# Reading a nanobody interface on a MoaD/ThiS family protein

The surface our nanobody covers combines helices, strands and the loops between them, with acidic side chains set among hydrophobic patches. It belongs to a MoaD/ThiS family protein from a Dehalococcoidia bacterium.

Target: MLNAACVDSEGLVEKNVKVKLPLLLRKFAGGQEVVEVAGYDITECLGNLTAQFPGLRRWLFTKQGEVATYVRLFINRRQASVDAELKDGDELLILIAVSGG

Starting nanobody: QVKLEESGGGSVQTGGSLRLTCAASGRTDSIQVMGWFRQAPGKEREFVSGITILFGRTGYADSVKGRFTISRDNAKNTVDLQMNSLKPEDTAIYYCAALVQVTEGGETRPERYWGQGTQVTVSS

Predicted starting complex, target first:
């Protein structure tokens, strides 16, 4: 019997993504370095992440709901925009830029 | 935990309509996606339609596009599947499914939960 996972490529359109959090933010996610979340693109992935862990929202989003400019996002070590599509098993690295460094 | 209960199944003739409802209860704030799968006799369970909770993005299997419409009601924690222009090929057990964020052993990941299913029968 085949696993229903093959239906996810087009119909369900959600990907299982590993989000790596910078040390500063881990306390808002139960101390976790990596949180697996579902999402079609980075925007949805961050939305799902912050819905589960609300303390992250103020660090990741502006009051207008946009990703804050000091947030750097990488998919599999390549910098990515919030509209980038995700593949199942992708690693999304979130970094907080610190000036002067 | 999350509990899913389907309703609205039954029998109709070709060309008819049915509306399925899935009600979610429990830790509903952990639900990321809700949707429907179906399984006909002798076939594998297949995706029918889904909707994301935060942004309302919908998806449909090609076989039902234009005939089925998925919608959600935030206040009731329900998802409906309006099924129009039904064909005998739509006969199946329809299962509500949810993608739920679960924390186990200090690790958080999405997991899929299922309802018990509701029978839809479309006669010639």
């Amino acid at each position: 019997m085949l696993n229903a996972a093959c239906v996810d490529s087009e119909g369900l359109v959600e990907k299982n993504v590993k989000v790596k959090l910078p040390l500063l933010l881990r306390k808002f996610a139960g101390g976790q370095e990596v949180v697996e979340v579902a999402g079609y693109d980075i925007t949805e992935c961050l939305g799902n992440l912050t819905a589960q862990f609300p303390g992250l929202r103020r660090w990741l989003f502006t009051k207008q709901g946009e990703v804050a400019t000091y947030v750097r996002l990488f998919i599999n070590r390549r910098q990515a925009s919030v509209d980038a599509e995700l593949k199942d098993g992708d690693e999304l690295l979130i970094l907080i830029a610190v000036s002067g460094g | 935990q999350v509990k899913l209960e389907e309703s609205g199944g039954g029998s109709v003739q070709t060309g008819g309509s049915l509306r399925l409802t899935c009600a979610a209860s429990g830790r509903t704030d952990s639900i990321q996606v809700m949707g429907w799968f179906r399984q006909a006799p002798g076939k594998e369970r297949e995706f029918v339609s889904g909707i994301t909770i935060l942004f309302g993005r919908t998806g449909y299997a090609d076989s039902v596009k234009g005939r089925f419409t998925i919608s959600r009601d935030n206040a009731k924690n329900t998802v409906d599947l309006q099924m129009n222009s039904l064909k005998p090929e739509d006969t199946a057990i329809y299962y509500c499914a949810a993608l739920v964020q679960v924390t186990e052993g200090g690790e958080t990941r999405p997991e899929r939960y299922w309802g018990q299913g509701t029978q839809v029968t479309v006669s010639s």

All structures and effects on binding here are a model's plausible guesses, and none is measured. Numbering is sequential along each chain and follows no antibody scheme. Each step applies several swaps to the running best, which begins as the starting nanobody. Swaps always name binder residues.

## Step 1: L54A and G106F

Introduced into the running best, L54A and G106F produce a large predicted loss in binding. Beforehand, L54 in CDR2 rests against target G47, and G106 in CDR3 grazes target Q32. The variant cannot be placed reliably, so its new contacts are unknown.

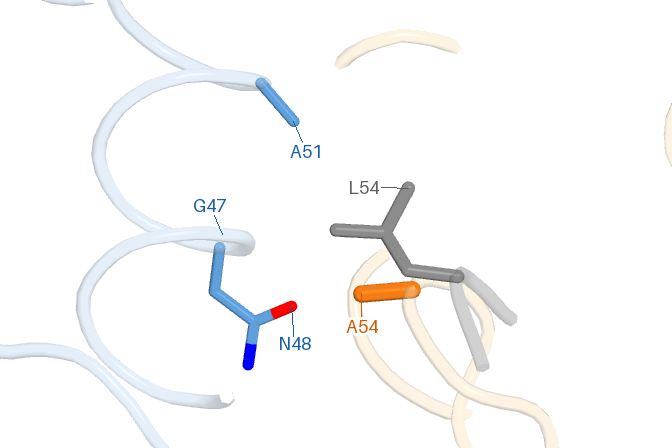
L54A near target G47, N48 and A51, with the old side chain gray, the new one orange and target residues blue. Throughout, dashed lines are the polar contacts of just the one model drawn; only those that persist from model to model count as bonds in the text.

## Step 2: G59S and G106S

Honestly, the G59S, G106S mutant looks like a big step backward in the prediction, again without a dependable pose. The glycines, in CDR2 and CDR3, only brush target G11 and Q32. They may matter for backbone shape, but contacts don't explain this result.

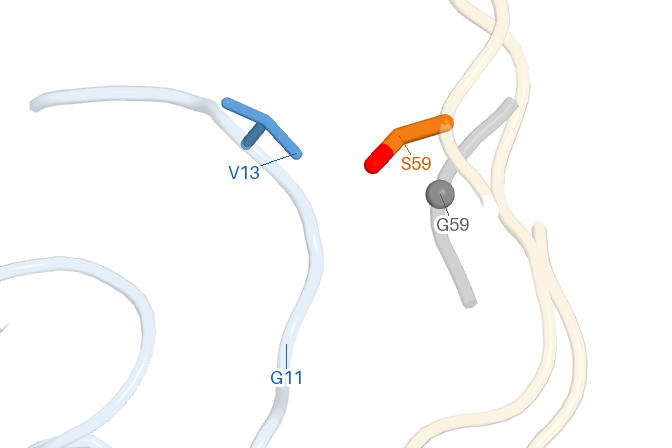
G59S beside target G11 and V13.

## Step 3: P110L and R112K

For binding to the target, P110L with R112K is predicted to be beneficial, and both are carried forward. In CDR3, L110 keeps proline's contacts with target N16, E36 and V37, reaches A38, and adds a backbone hydrogen bond to E36. Unlike proline, leucine has a backbone NH to donate, which may help. K112 only skims target A4, and the pose shifts, so credit is uncertain.

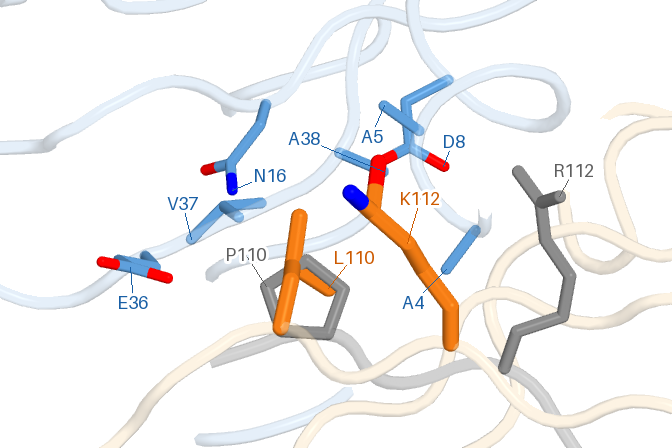
P110L and R112K with target A4, A5, D8, N16 and E36 to A38.

## Step 4: R57Y and R109E

Versus the running best, the R57Y, R109E variant is predicted to bind far worse and has no trustworthy pose. R57 in CDR2 forms salt bridges with target E14 and E44, which tyrosine cannot replace. R109E puts negative charge where CDR3 meets target E36, inviting repulsion.

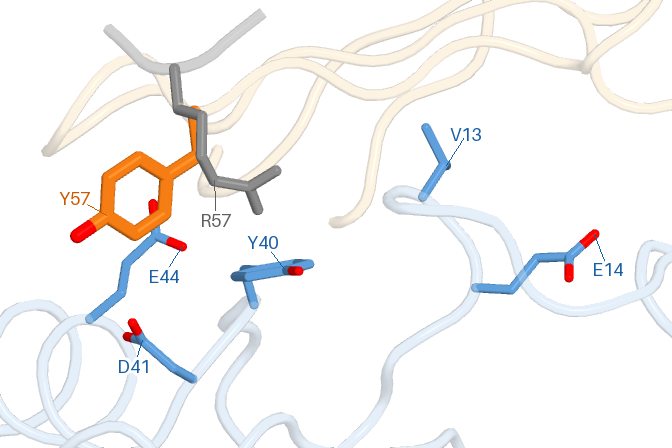
R57Y among target V13, E14, Y40, D41 and E44.

## Step 5: R57V and G106S

According to the prediction, R57V and G106S make the binder much worse at holding the target, with no settled pose. Valine has neither the charge nor the reach to bridge the target's glutamates. However, G106S also appears in step 2 and could contribute.

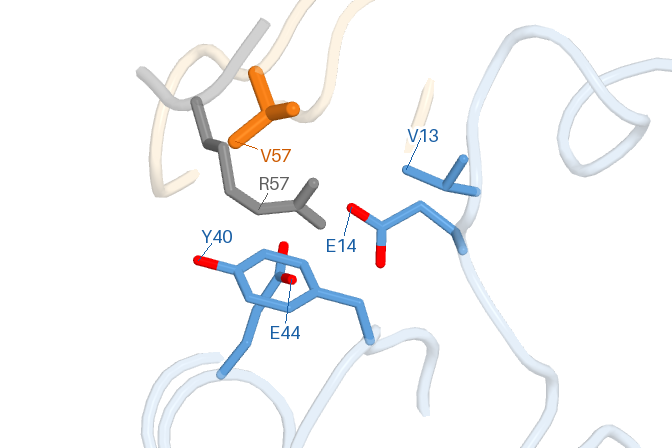
R57V with target V13, E14, Y40 and E44.

## Step 6: F55K, R57F and Q101Y

Together, F55K, R57F and Q101Y produce a large loss in computed binding, and placement is unreliable. Besides R57's charge, they remove F55's ring from target E44 and G47, and the CDR3 glutamine that hydrogen-bonds to target E36's backbone. Any of these could matter.

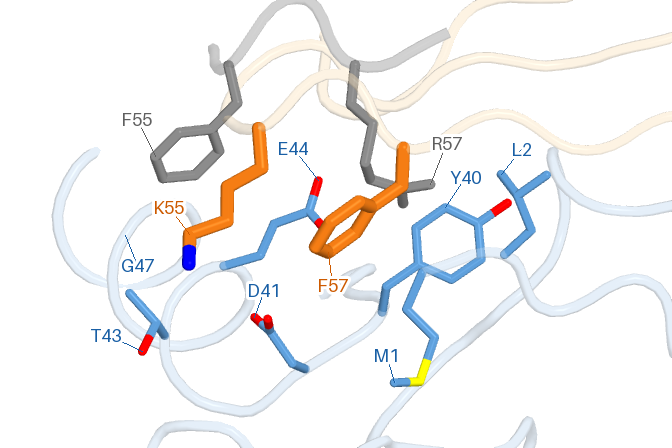
R57F and F55K near target Y40, D41, T43, E44 and G47.

## Step 7: Q32N and T52S

The Q32N, T52S mutant looks like a predicted improvement and becomes the running best. In CDR1, the shorter N32 still touches target A38 and N48 and hydrogen-bonds to A38's backbone. In CDR2, S52 hydrogen-bonds to target E14, which threonine merely touches. The pose shifts, bringing binder L99 onto target L12 and Q101 onto V37. Smaller side chains may allow a closer fit.

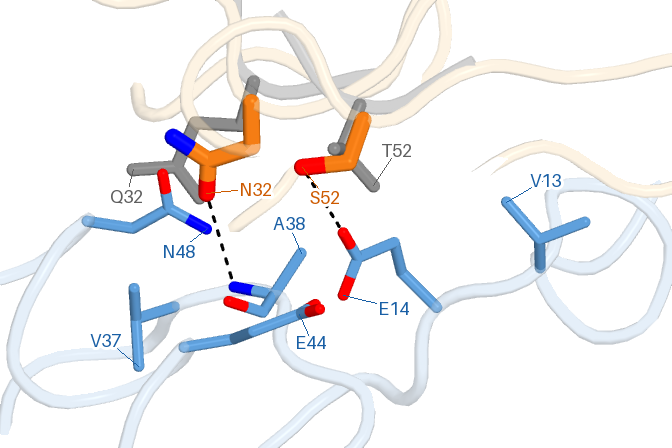
Q32N and T52S with target E14, A38, E44 and N48.

## Step 8: V33A, E107R and E111M

For modelled binding, V33A, E107R and E111M are beneficial, and all are kept. Yet A33 in CDR1 loosens valine's contact with target L12 and E14. In CDR3, position 107 still only grazes target Q32, and 111 has no lasting contact. Contacts don't explain the gain, though shedding negative charge near an acidic surface might.

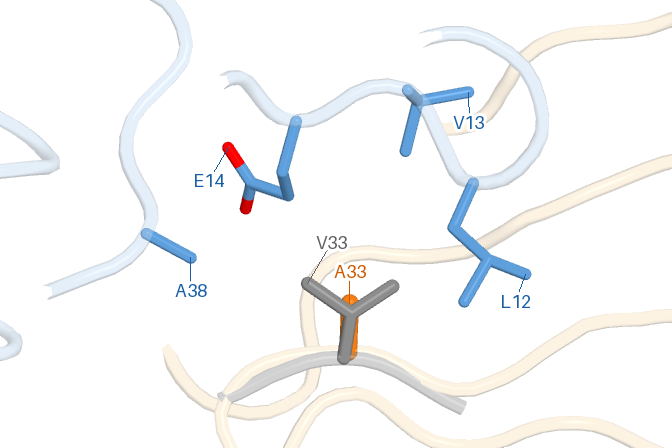
V33A beside target L12, V13, E14 and A38.

## Step 9: N32Q, A33V and K112Y

Versus the running best, the N32Q, A33V, K112Y variant is expected to bind worse. Binder Q32 keeps asparagine's contacts, and V33 leans on target E14. By now, K112 makes a salt bridge and a hydrogen bond with target D8. Tyrosine exchanges these for packing against target V7, plausibly a poor trade. Binder S30 also loses its hydrogen bond to target Q52.

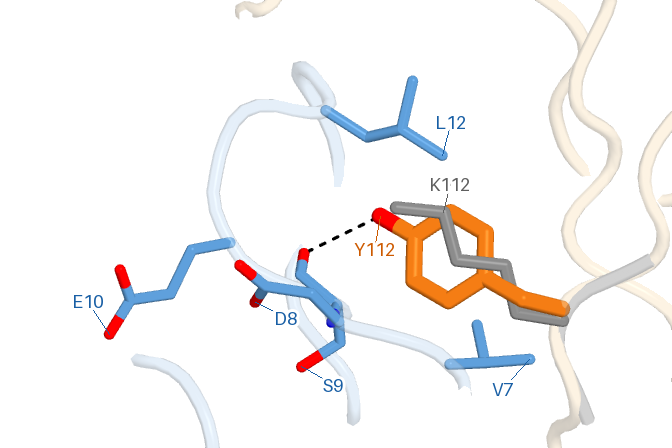
K112Y with target V7 to E10 and L12.

## Step 10: G59M and L110T

According to the prediction, G59M and L110T make the binder worse at holding the target. T110 hydrogen-bonds to target N16 and touches V7, but gives up leucine's hydrophobic contact with V37 and A38. M59 settles against target V13 while binder R57 loses its hold there, suggesting competition for space.

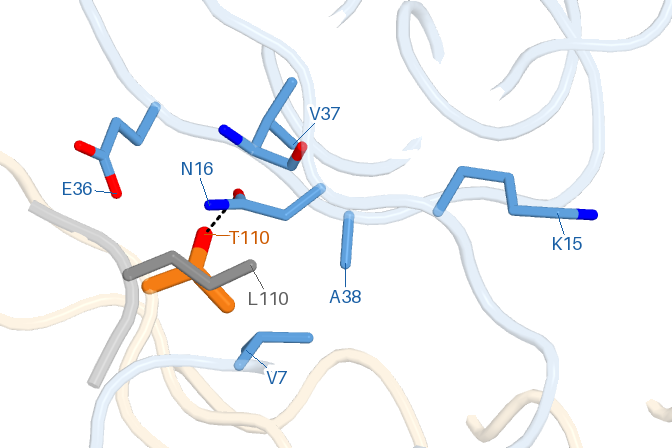
L110T with target V7, N16, E36, V37 and A38.

## Step 11: R107P and L110R

Introduced into the running best, R107P and L110R produce a large predicted loss, leaving the pose uncertain. Position 107 hardly meets the target, but proline may distort CDR3. Arginine brings charge to a spot where leucine covers nonpolar target V37 and A38.

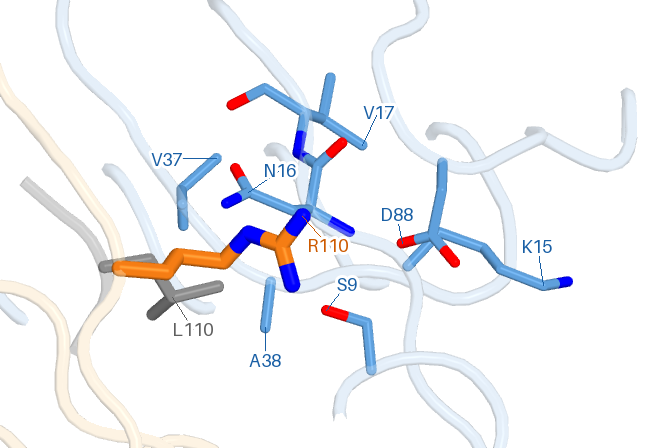
L110R, laid onto the earlier design's pose, near target K15, N16, V37 and A38.

## Step 12: G50W and L99N

Honestly, the G50W, L99N mutant looks like a major setback in the model. Tryptophan in CDR2 presses against target L2 and L12, while N99 in CDR3 abandons L12 and only brushes E14 and Y40. The pose shifts, perhaps to accommodate the ring. Binder R57 gains a salt bridge to target D41, but CDR1 loses its hydrogen bonds to A38 and Q52.

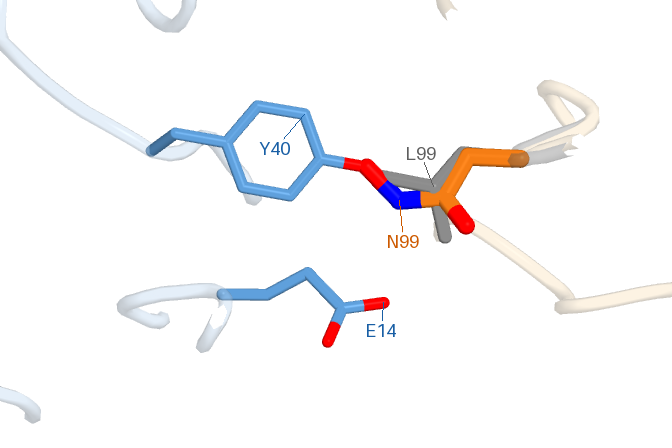
L99N near target E14 and Y40, with the old binder laid onto the new pose.

## Step 13: N32G and L110Y

For binding, N32G with L110Y is predicted to be very harmful, and no credible pose emerges. Glycine removes the side chain lying against target A38 and N48, while tyrosine may be too bulky for leucine's place.

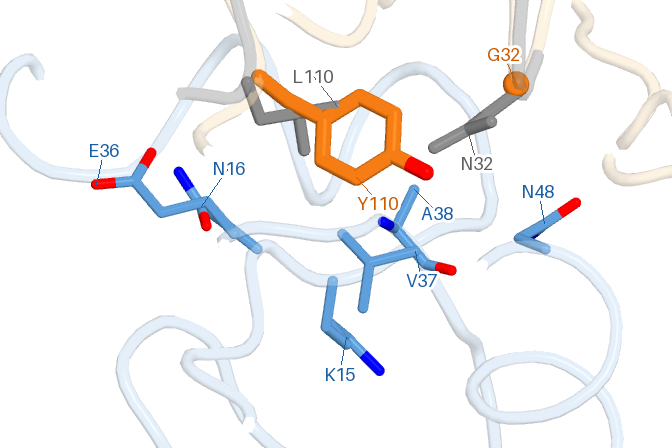
L110Y and N32G, laid onto the earlier design's pose, near target N16, V37, A38 and N48.

## Step 14: F55M and T108M

Versus the running best, the F55M, T108M variant binds far worse in the prediction. M55 keeps target E44 but loses the ring's contact with T43 and G47. In CDR3, M108 still touches target V35 and F53 and reaches Q52, but lacks threonine's side-chain hydrogen bond to Q32 and backbone pairing with E36. CDR1 loosens too.

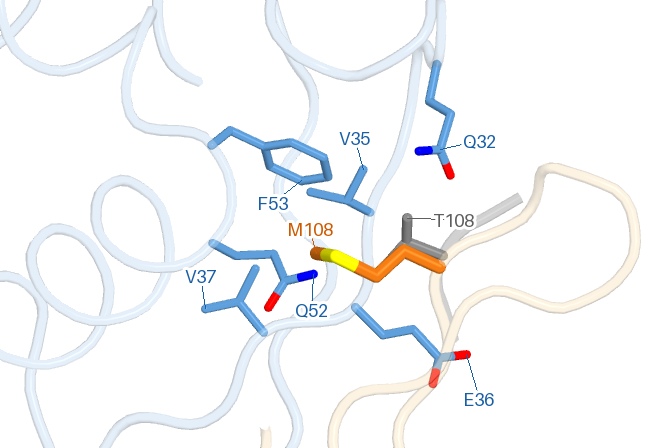
T108M among target Q32, V35, E36, V37, Q52 and F53.

## Step 15: L54T and G105Y

According to the prediction, L54T and G105Y weaken the binder's hold. T54 trades contact with target G47 for a hydrogen bond to N48, while binder N32 loses its contact with N48 and its bond to A38. Position 105 in CDR3 has no stable contact either way. An exposed helix glycine may be better served by hydrophobic cover.

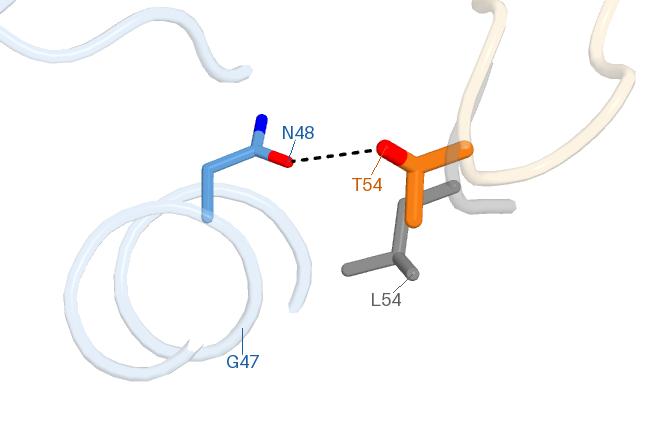
L54T beside target G47 and N48.

## Step 16: L54S and T108S

Together, L54S and T108S produce a large loss in predicted binding. S54 leaves target G47 and only grazes N48. S108 keeps threonine's hydrogen bonds and adds one to target Q52, but without the methyl group it loses F53. CDR1 again sheds hydrogen bonds. Polar contacts apparently cannot replace the missing packing.

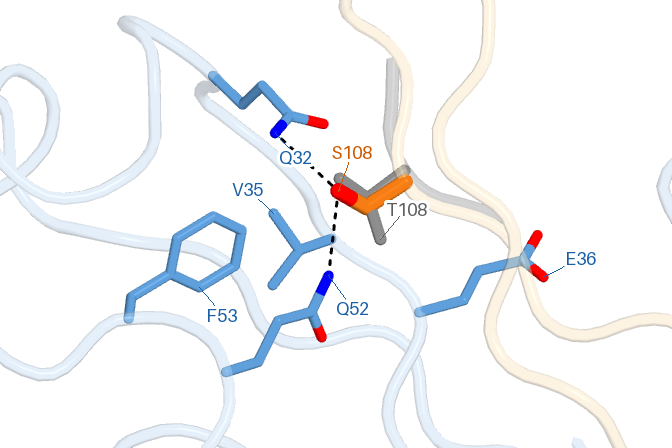
T108S with target Q32, V35, E36, Q52 and F53.

## Step 17: S30R, F55V and K112I

The S30R, F55V, K112I mutant looks like a step backward in the prediction. R30 touches target Q52 without serine's hydrogen bond, and V55 scarcely reaches E44, leaving T43 and G47. I112 meets target A4 and V7 but, like tyrosine earlier, forfeits the salt bridge to D8.

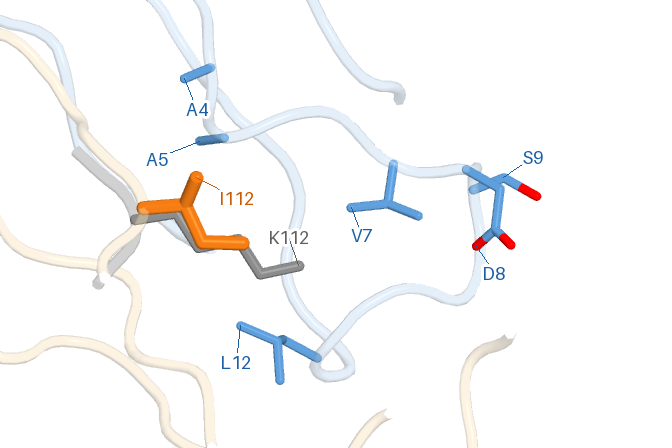
K112I near target A4, V7, D8 and L12.

## Step 18: N32D, R57Q and L110M

For binding, N32D, R57Q and L110M are predicted to be very harmful, and the pose is unresolved. Aspartate cannot donate asparagine's hydrogen bond to target A38's backbone, and glutamine cannot form salt bridges with E14 and E44. Methionine stays hydrophobic, but its own effect is hidden.

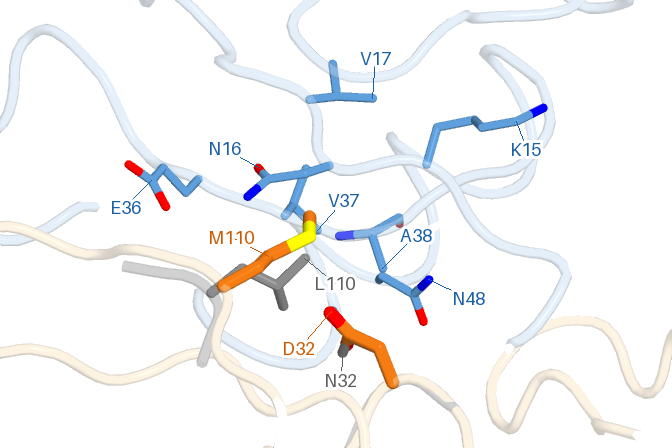
L110M and N32D, laid onto the earlier design's pose, near target N16, V37, A38 and N48.

## What this target wants

The best design comes from step 8 and carries Q32N, V33A, T52S, E107R, P110L, E111M and R112K. It is predicted to bind far better than the start, with a confidently modelled interface.

Final nanobody: QVKLEESGGGSVQTGGSLRLTCAASGRTDSINAMGWFRQAPGKEREFVSGISILFGRTGYADSVKGRFTISRDNAKNTVDLQMNSLKPEDTAIYYCAALVQVTEGGRTRLMKYWGQGTQVTVSS

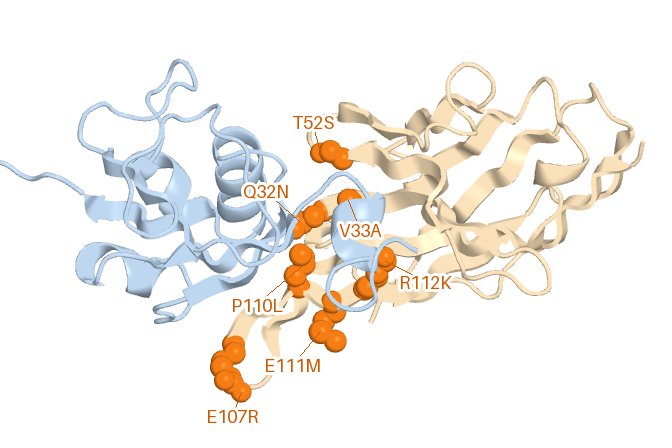
The final complex, with the target pale blue, the binder pale orange and side chains that differ from the start as orange spheres.

No swap is tested alone, so individual preferences are inferences. The predictions favor positive charge facing the target's acids: binder R57 at E14 and E44, R109 at E36, and K112 at D8. They favor hydrophobic cover from binder L54 and F55 over the target helix around G47, from L110 over V37 and A38, and from L99 and framework F37 and F47 around L12.

Compact polar side chains suit the hydrogen-bonding sites: binder S30 at target Q52, N32 at A38's backbone and S52 at E14. Binder Q101 and T108 hold target E36's backbone, with threonine also bonding to target Q32 and touching F53.

The predictions disfavor neutralizing binder positions 57 or 112, shrinking 54 or 55, replacing T108 or L110, and adding side chains at glycines 50, 59 and 106. A new contact seldom appears to pay when it displaces established ones.